Biochemist: The target is a cyclophilin-like domain-containing protein: MKRFIGILALFFLMGCSSASAPTTEKMETNEIANSNIKVSVGEVSFVAIIENSETGKAFLSKLPLTLDMNELHGNEKYHYGVELPTNAKYFDKVLAGNLMLYGNDCLVLFYGDAGGYSYTPIGKLKDTTGLSKALGSGNVKITFSK

The starting minibinder is: SLEEEIEKDIEIFFKQVKRFAEPSYNQSGGKELEKIAKETKKFAKEKYKELEEKIEEKIEEAANQ

Folding the sequences together gives this model.
């Protein structure tokens, strides 16, 4: 326990190592060429618009993906192991429906609003109606498909 | 390999705990450090149990190969 707590404290101090020079930038919704994908949770599906970027293209090339997504803080589901090219930007705010890459290997789907941090944008859901209910409060299996 | 898979799972455990604490700490402005520490400890304990189970399953699976 004391060793674990000490490791955890050190881990907290090193937690900001992924910060690049902060650039406050709002996500543009005007995409010249986009790809729509299906995000399936049980019997419910949502449509996501994927950015026409190196990250978005790499994500599309990995589909279909069925991932066990973990719960974080009541506003996001995440999965470590999805390695993608990075172009991290600082966002003052992220919104429900945002699909982001944290670091270079953590896929994040937001279903509630969150404070600012650096992510590489992947895409966003077109309509978040019913998203929170479909995802539930715990871990959830999500399928991403073209 | 089994060893590489276990090392990856351990790495993910630490990344998960770090990610859990990082936004909570930044958002609180330090006001609720005791609460954040308690919640982080609970989260880490749960994820450690998941890690142990995952490692045990992989070792058993490999032993049956």
């Amino acid at each position: 326990m004391k060793r674990f707590i000490g490791i955890l404290a050190l881990f907290f101090l090193m937690g900001c190592s992924s910060a690049s020079a902060p650039t406050t930038e709002k996500m543009e919704t005007n995409e010249i060429a986009n790809s729509n994908i299906k995000v399936s949770v049980g019997e419910v599906s949502f449509v996501a618009i994927i950015e026409n970027s190196e990250t978005g293209k790499a994500f599309l090339s990995k589909l279909p993906l069925t991932l066990d997504m973990n719960e974080l803080h009541g506003n996001e589901k995440y999965h470590y192991g999805v390695e993608l090219p990075t172009n991290a930007k600082y966002f003052d705010k992220v919104l429900a429906g945002n699909l982001m890459l944290y670091g270079n290997d953590c896929l994040v789907l937001f279903y509630g609003d969150a404070g600012g941090y650096s992510y590489t944008p992947i895409g966003k859901l077109k309509d978040t109606t019913g998203l929170s209910k479909a995802l539930g409060s715990g871990n959830v299996k999500i399928t991403f498909s073209k | 390999s089994l060893e590489e898979e276990i090392e990856k799972d351990i790495e993910i455990f630490f990344k998960q705990v770090k990610r859990f604490a990082e936004p909570s700490y930044n958002q609180s402005g330090g006001k609720e450090l005791e609460k954040i520490a308690k919640e982080t400890k609970k989260f880490a304990k749960e994820k450690y149990k998941e890690l142990e189970e995952k490692i045990e399953e992989k070792i058993e699976e490999a032993a049956n190969q």

Structural biologist: All structures and effects on binding here are computed predictions, untested by experiment.

Biochemist: Is the binder variant R19Q/F20M worth pursuing?

Structural biologist: No, it is predicted to bind worse than the starting design, which stays our reference, the best so far and the basis for the next step. Helix 1 loses a positive charge and an aromatic ring, but neither design docks reliably, so contacts cannot explain the result.

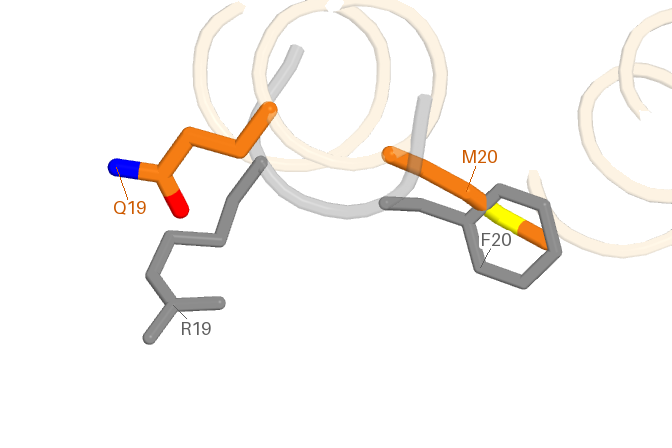
R19Q/F20M, with the old binder overlaid on the new pose; old side chains are gray, new ones orange, and target residues blue, though none is near enough to appear here. Each close-up shows one of several predicted models, with close polar atoms joined by dashes; only those that persist from model to model count as bonds in the text.

Biochemist: How does E22D/K41M compare with the reference in affinity?

Structural biologist: It falls short in the prediction. The acidic side chain in helix 1 shortens, and a helix 2 lysine becomes hydrophobic. Where the binder sits remains uncertain.

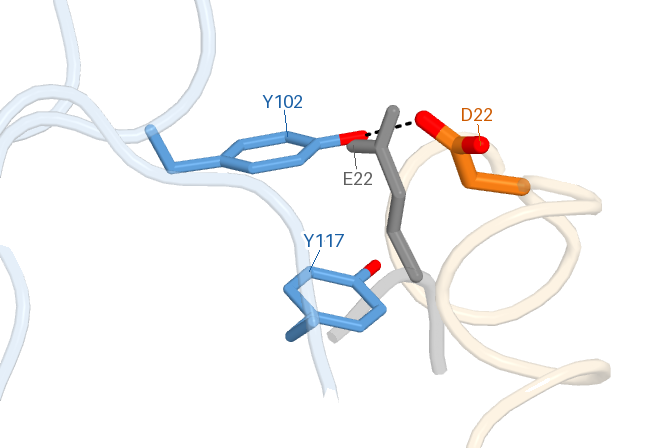
E22D with target Y102 and Y117, the old binder overlaid on the new pose.

Biochemist: Rank K18G/K47V against the reference.

Structural biologist: The reference is expected to bind more strongly. Each helix trades a lysine for a poorer helix former, which might loosen the fold, though there is no dependable interface to interpret.

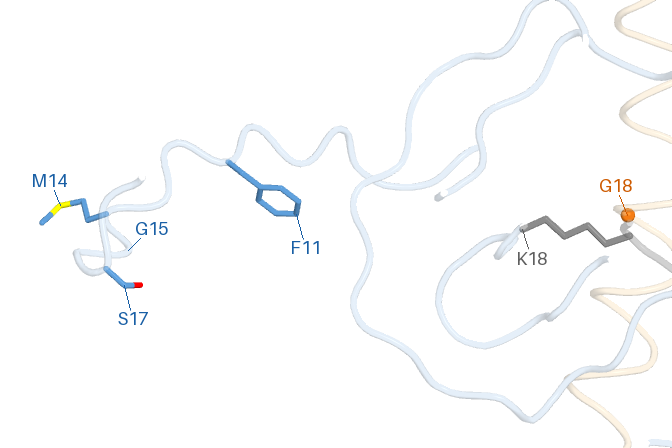
K18G with target F11, M14, G15 and S17.

Biochemist: Which way does binding move with Q16L/F20L?

Structural biologist: Downward, as modeled. Leucines replace a hydrogen-bonding amide and an aromatic ring on helix 1, and the binder still finds no convincing placement.

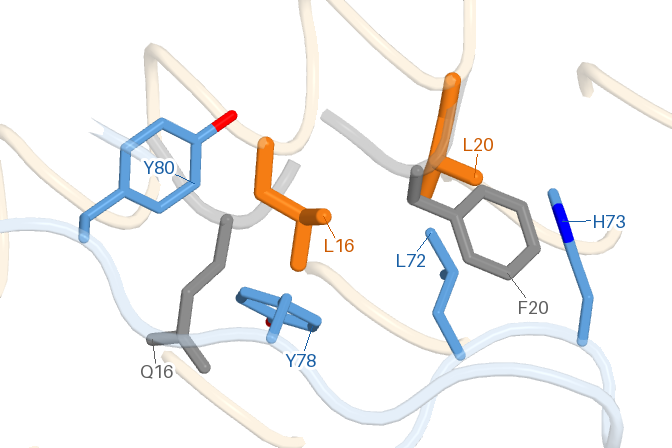
Q16L/F20L with target L72, H73, Y78 and Y80, the old binder overlaid on the new pose.

Biochemist: Is K15L/K18L a gain, a loss or neutral?

Structural biologist: A predicted loss. Two lysines about a turn apart on helix 1 become a hydrophobic patch, with no trustworthy sign of a partner for it on the target.

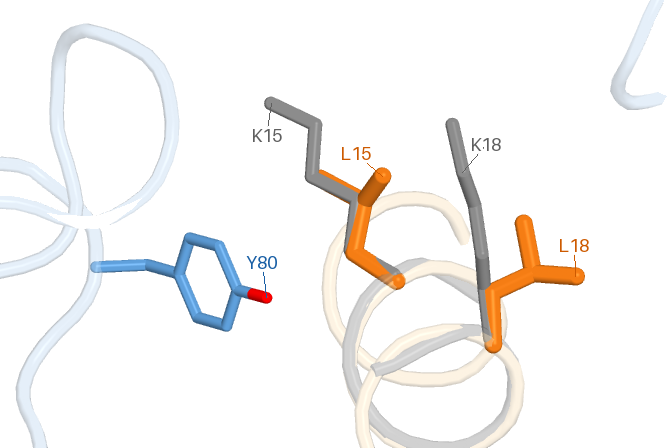
K15L/K18L with target Y80, the old binder overlaid on the new pose.

Biochemist: After F14H/K47Y, how well does it bind?

Structural biologist: Less well than before, the prediction suggests. Helix 1 gets a smaller, more polar ring, and helix 2 swaps a charge for an aromatic group. The docking is too uncertain to supply a reason.

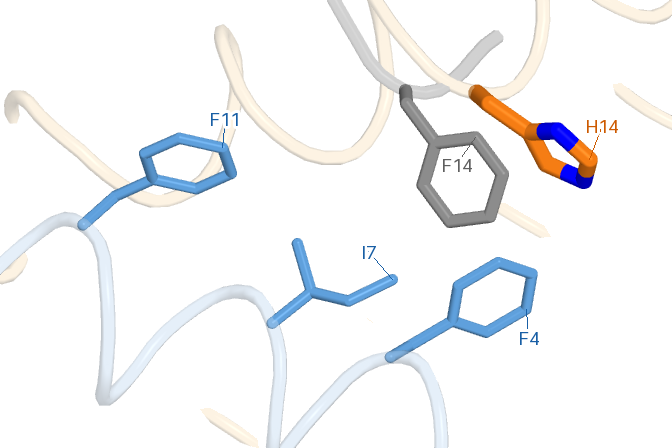
F14H with target F4, I7 and F11.

Biochemist: Is F14Y/K15G worth pursuing?

Structural biologist: No, its computed binding is weaker, so we keep the starting design. Tyrosine adds a hydroxyl and glycine may make helix 1 more flexible, but the binding geometry is unresolved.

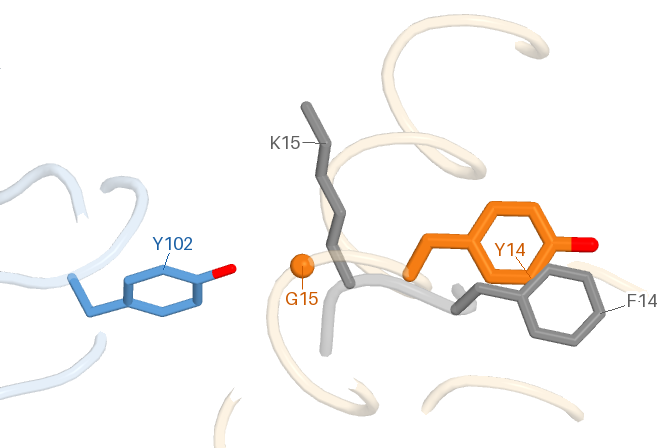
F14Y/K15G with target Y102, the old binder overlaid on the new pose.

Biochemist: How does K15R/P23L compare with the reference?

Structural biologist: It far outperforms it in predicted binding and becomes the new reference. Helix 1, previously without a reliable position, now settles on the target. Binder R15 lies against target Y80 and forms a salt bridge with target D105, both in strands, while binder L23 rests on target Y117.

Arginine suits such a spot because its flat, charged tip can lie along an aromatic ring and pair with a carboxylate. Replacing proline with leucine restores a backbone NH, probably steadying the helix, and adds hydrophobic surface. The substitutions arrive together, so neither gets sole credit.

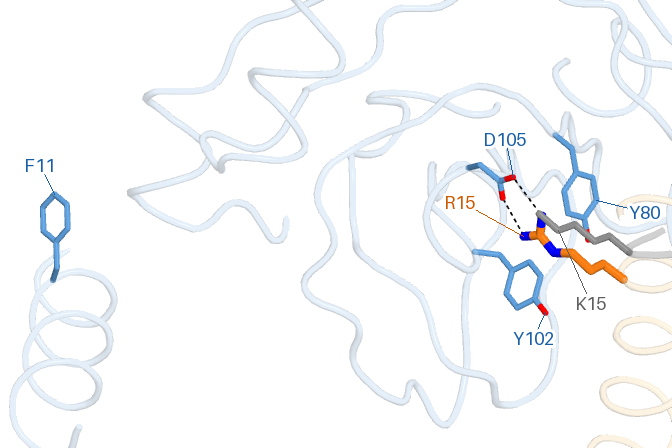
K15R with target F11, Y80, Y102 and D105.

Biochemist: Which binds more strongly, K8D/Q16F or the reference?

Structural biologist: The reference, by a wide predicted margin. Binder K8 only grazes target E83, and D8, now sharing that residue's charge, makes no lasting contact. Binder F16 still lies against target Y78 and Y80, but lacks glutamine's hydrogen bond to Y78. That tyrosine may need a polar partner as well as packing.

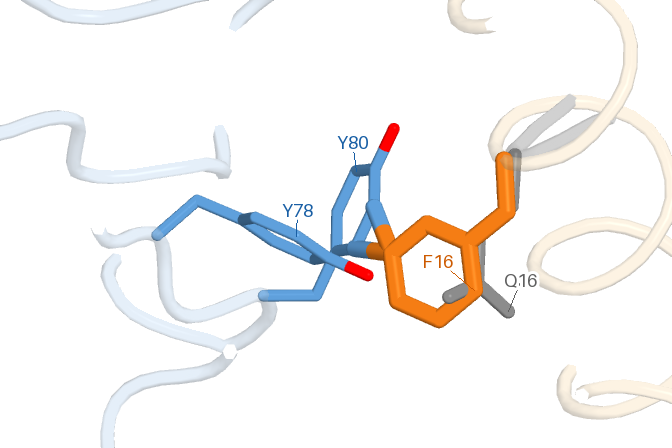
Q16F with target Y78 and Y80, the old binder overlaid on the new pose.

Biochemist: In which direction does R15L/E22V shift binding?

Structural biologist: Sharply downward in the prediction. Binder L15 still touches target Y80 but loses the salt bridge to D105; binder V22 still touches target Y117 but cannot hydrogen-bond to it. Binder R19 also leaves Y117, and binder N26 loses its hydrogen bond to the target's G116 backbone. A new hydrogen bond from binder E50 to target N139 apparently cannot compensate. Packing alone seems insufficient here.

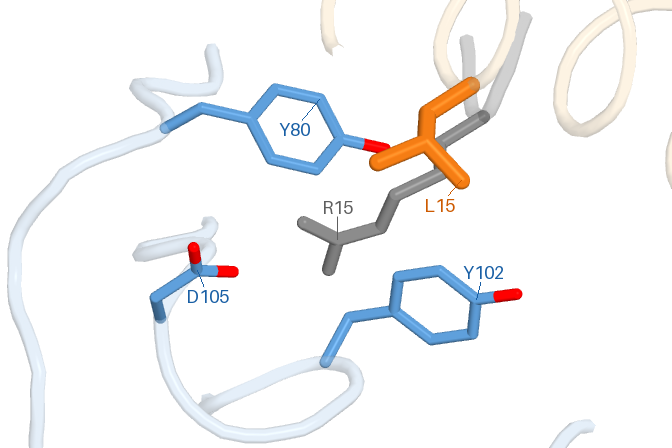
R15L with target Y80, Y102 and D105.

Biochemist: Label N26I/Q27M as gain, loss or neutral.

Structural biologist: A predicted gain, and both substitutions join the reference. On helix 1, I26 gives up asparagine's hydrogen bond to the target's G116 backbone and instead nestles against G116 and Y117. Binder M27 packs against H73 in a target loop, which glutamine only brushed, and a backbone hydrogen bond appears between binder F20 and H73. This stretch of helix seems to benefit from hydrophobic contact, though the step does not separate the two contributions.

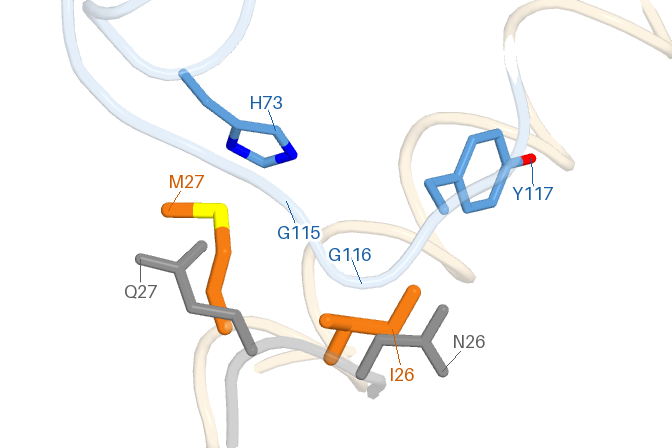
N26I/Q27M with target H73, G115, G116 and Y117.

Biochemist: After R15K/M27L, how well does it bind?

Structural biologist: Probably less well, going by the prediction. Binder K15 keeps the contact with target Y80 and the salt bridge to D105, and binder L27 still meets target H73. Elsewhere, the reference's salt bridge from binder K8 to target E83 disappears. Lysine and leucine may fit less snugly, but the local contacts do not explain the decline.

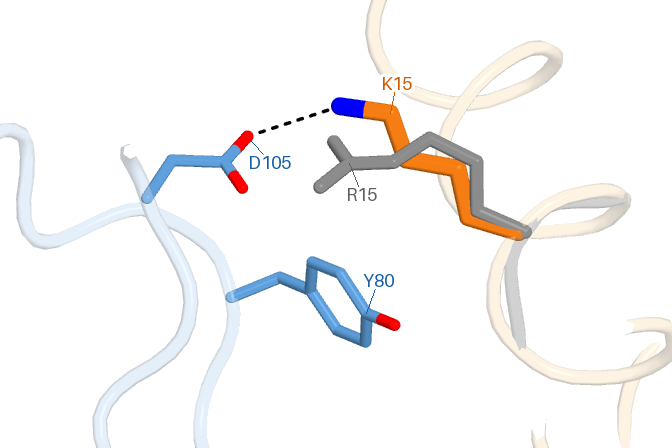
R15K with target Y80 and D105, the old binder overlaid on the new pose.

Biochemist: Is E22K/M27L worth pursuing?

Structural biologist: No, it is expected to bind worse. Binder K22 reverses the charge and stays against target Y117 without glutamate's hydrogen bond. Binder L27 still touches target H73, but the backbone hydrogen bond between binder F20 and H73 goes. Those losses may matter, as may M27L itself, which this step shares with the previous one.

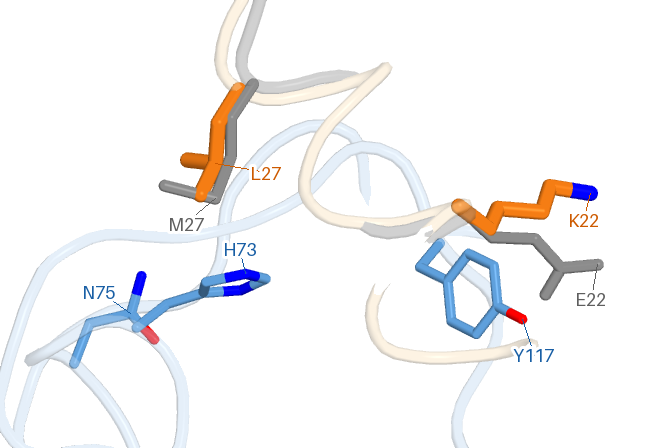
E22K/M27L with target H73, N75 and Y117.

Biochemist: How does R19N/F20N compare in affinity?

Structural biologist: It is predicted to fall far short of the reference. There, binder R19 forms a salt bridge with target E76, lies against Y102 and Y117, and hydrogen-bonds to Y119, while binder F20 covers target L72 and H73. With asparagines, the binder no longer docks reliably. They probably lack the reach, charge and hydrophobic surface that anchor this part of the helix.

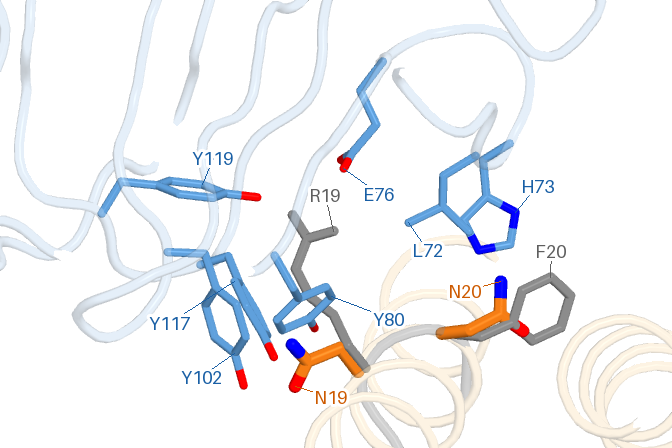
R19N/F20N overlaid on the earlier design's pose, with target L72, H73, E76, Y80, Y102, Y117 and Y119.

Biochemist: Rank R15K/K18P against the reference.

Structural biologist: The reference has the stronger modeled binding. Binder K15 retains target Y80 and D105, but the bridge from binder K8 to target E83 is lost again. Binder position 18 makes no persistent target contact before or after, so proline could act by distorting helix 1. Its effect cannot be separated from the lysine's.

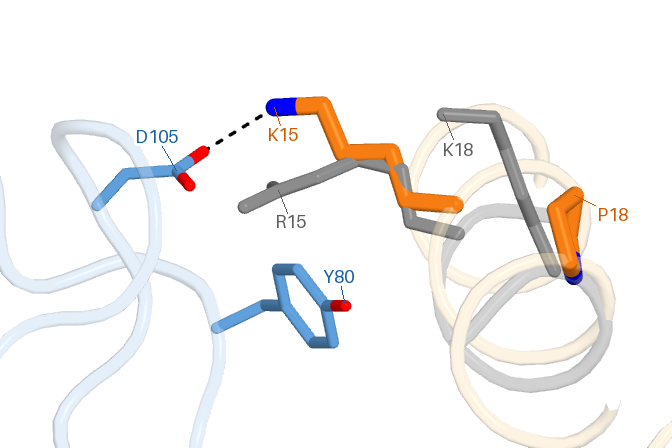
R15K/K18P with target Y80 and D105, the old binder overlaid on the new pose.

Biochemist: Which way does binding move with L23Q/M27V?

Structural biologist: Steeply downward, by prediction. Binder L23 sits against target H73 and Y117, whereas the polar Q23 touches target L72 instead. Binder V27, shorter than methionine, has no steady hold on the target. Both positions let go of H73, a plausible reason for the drop.

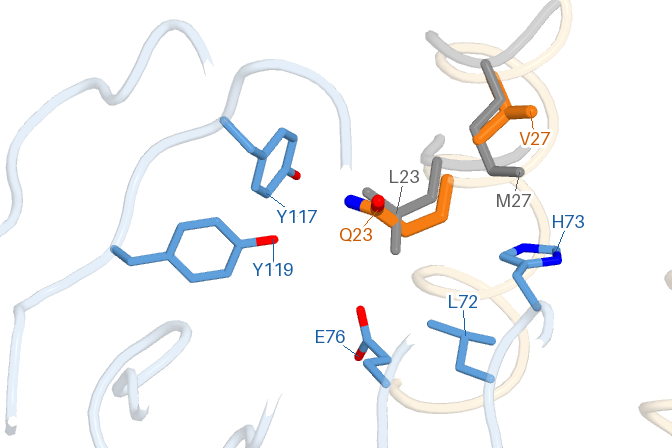
L23Q/M27V with target L72, H73, E76, Y117 and Y119.

Biochemist: Which design is best overall?

Structural biologist: The one carrying K15R/P23L/N26I/Q27M, with a confidently modeled interface and far better predicted binding than the start: SLEEEIEKDIEIFFRQVKRFAELSYIMSGGKELEKIAKETKKFAKEKYKELEEKIEEKIEEAANQ

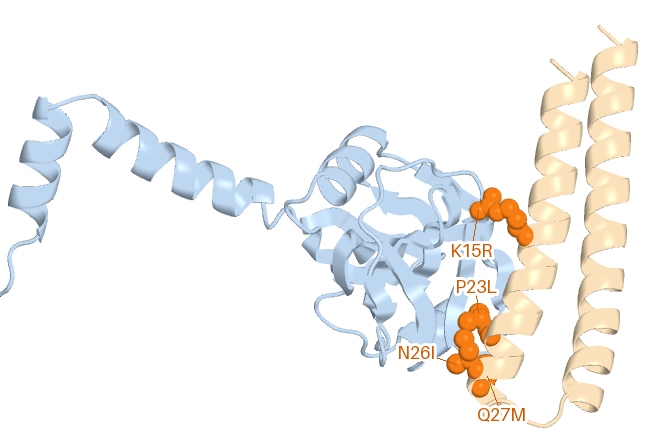
The final complex, with the target pale blue, the binder pale orange and side chains that differ from the start as orange spheres.

Biochemist: What does this target want from a binder?

Structural biologist: The predictions favor a helix laid across its tyrosine-rich strands, with long polar side chains that both pack and bond. Binder R15 pairs with target D105 beside Y80, and binder R19 with target E76 among Y102, Y117 and Y119. Binder Q16 and E22 hydrogen-bond to target Y78 and Y117, respectively.

They also favor sizable hydrophobic side chains nearby: binder F20, L23 and M27 around target H73, and binder I26 against target G116 and Y117. Supporting contacts run from binder K8, I12 and S24 to target E83, Y80 and H73, respectively, and from F43 and K47 on binder helix 2 to target L72 and N70.

They disfavor trading the polar bonds at binder positions 15, 16 and 22 for packing alone, shrinking 19, and making 20, 23 or 27 smaller or more polar. Proline within helix 1 also looks unfavorable. Because every step changes two residues, these preferences for individual positions remain inferences.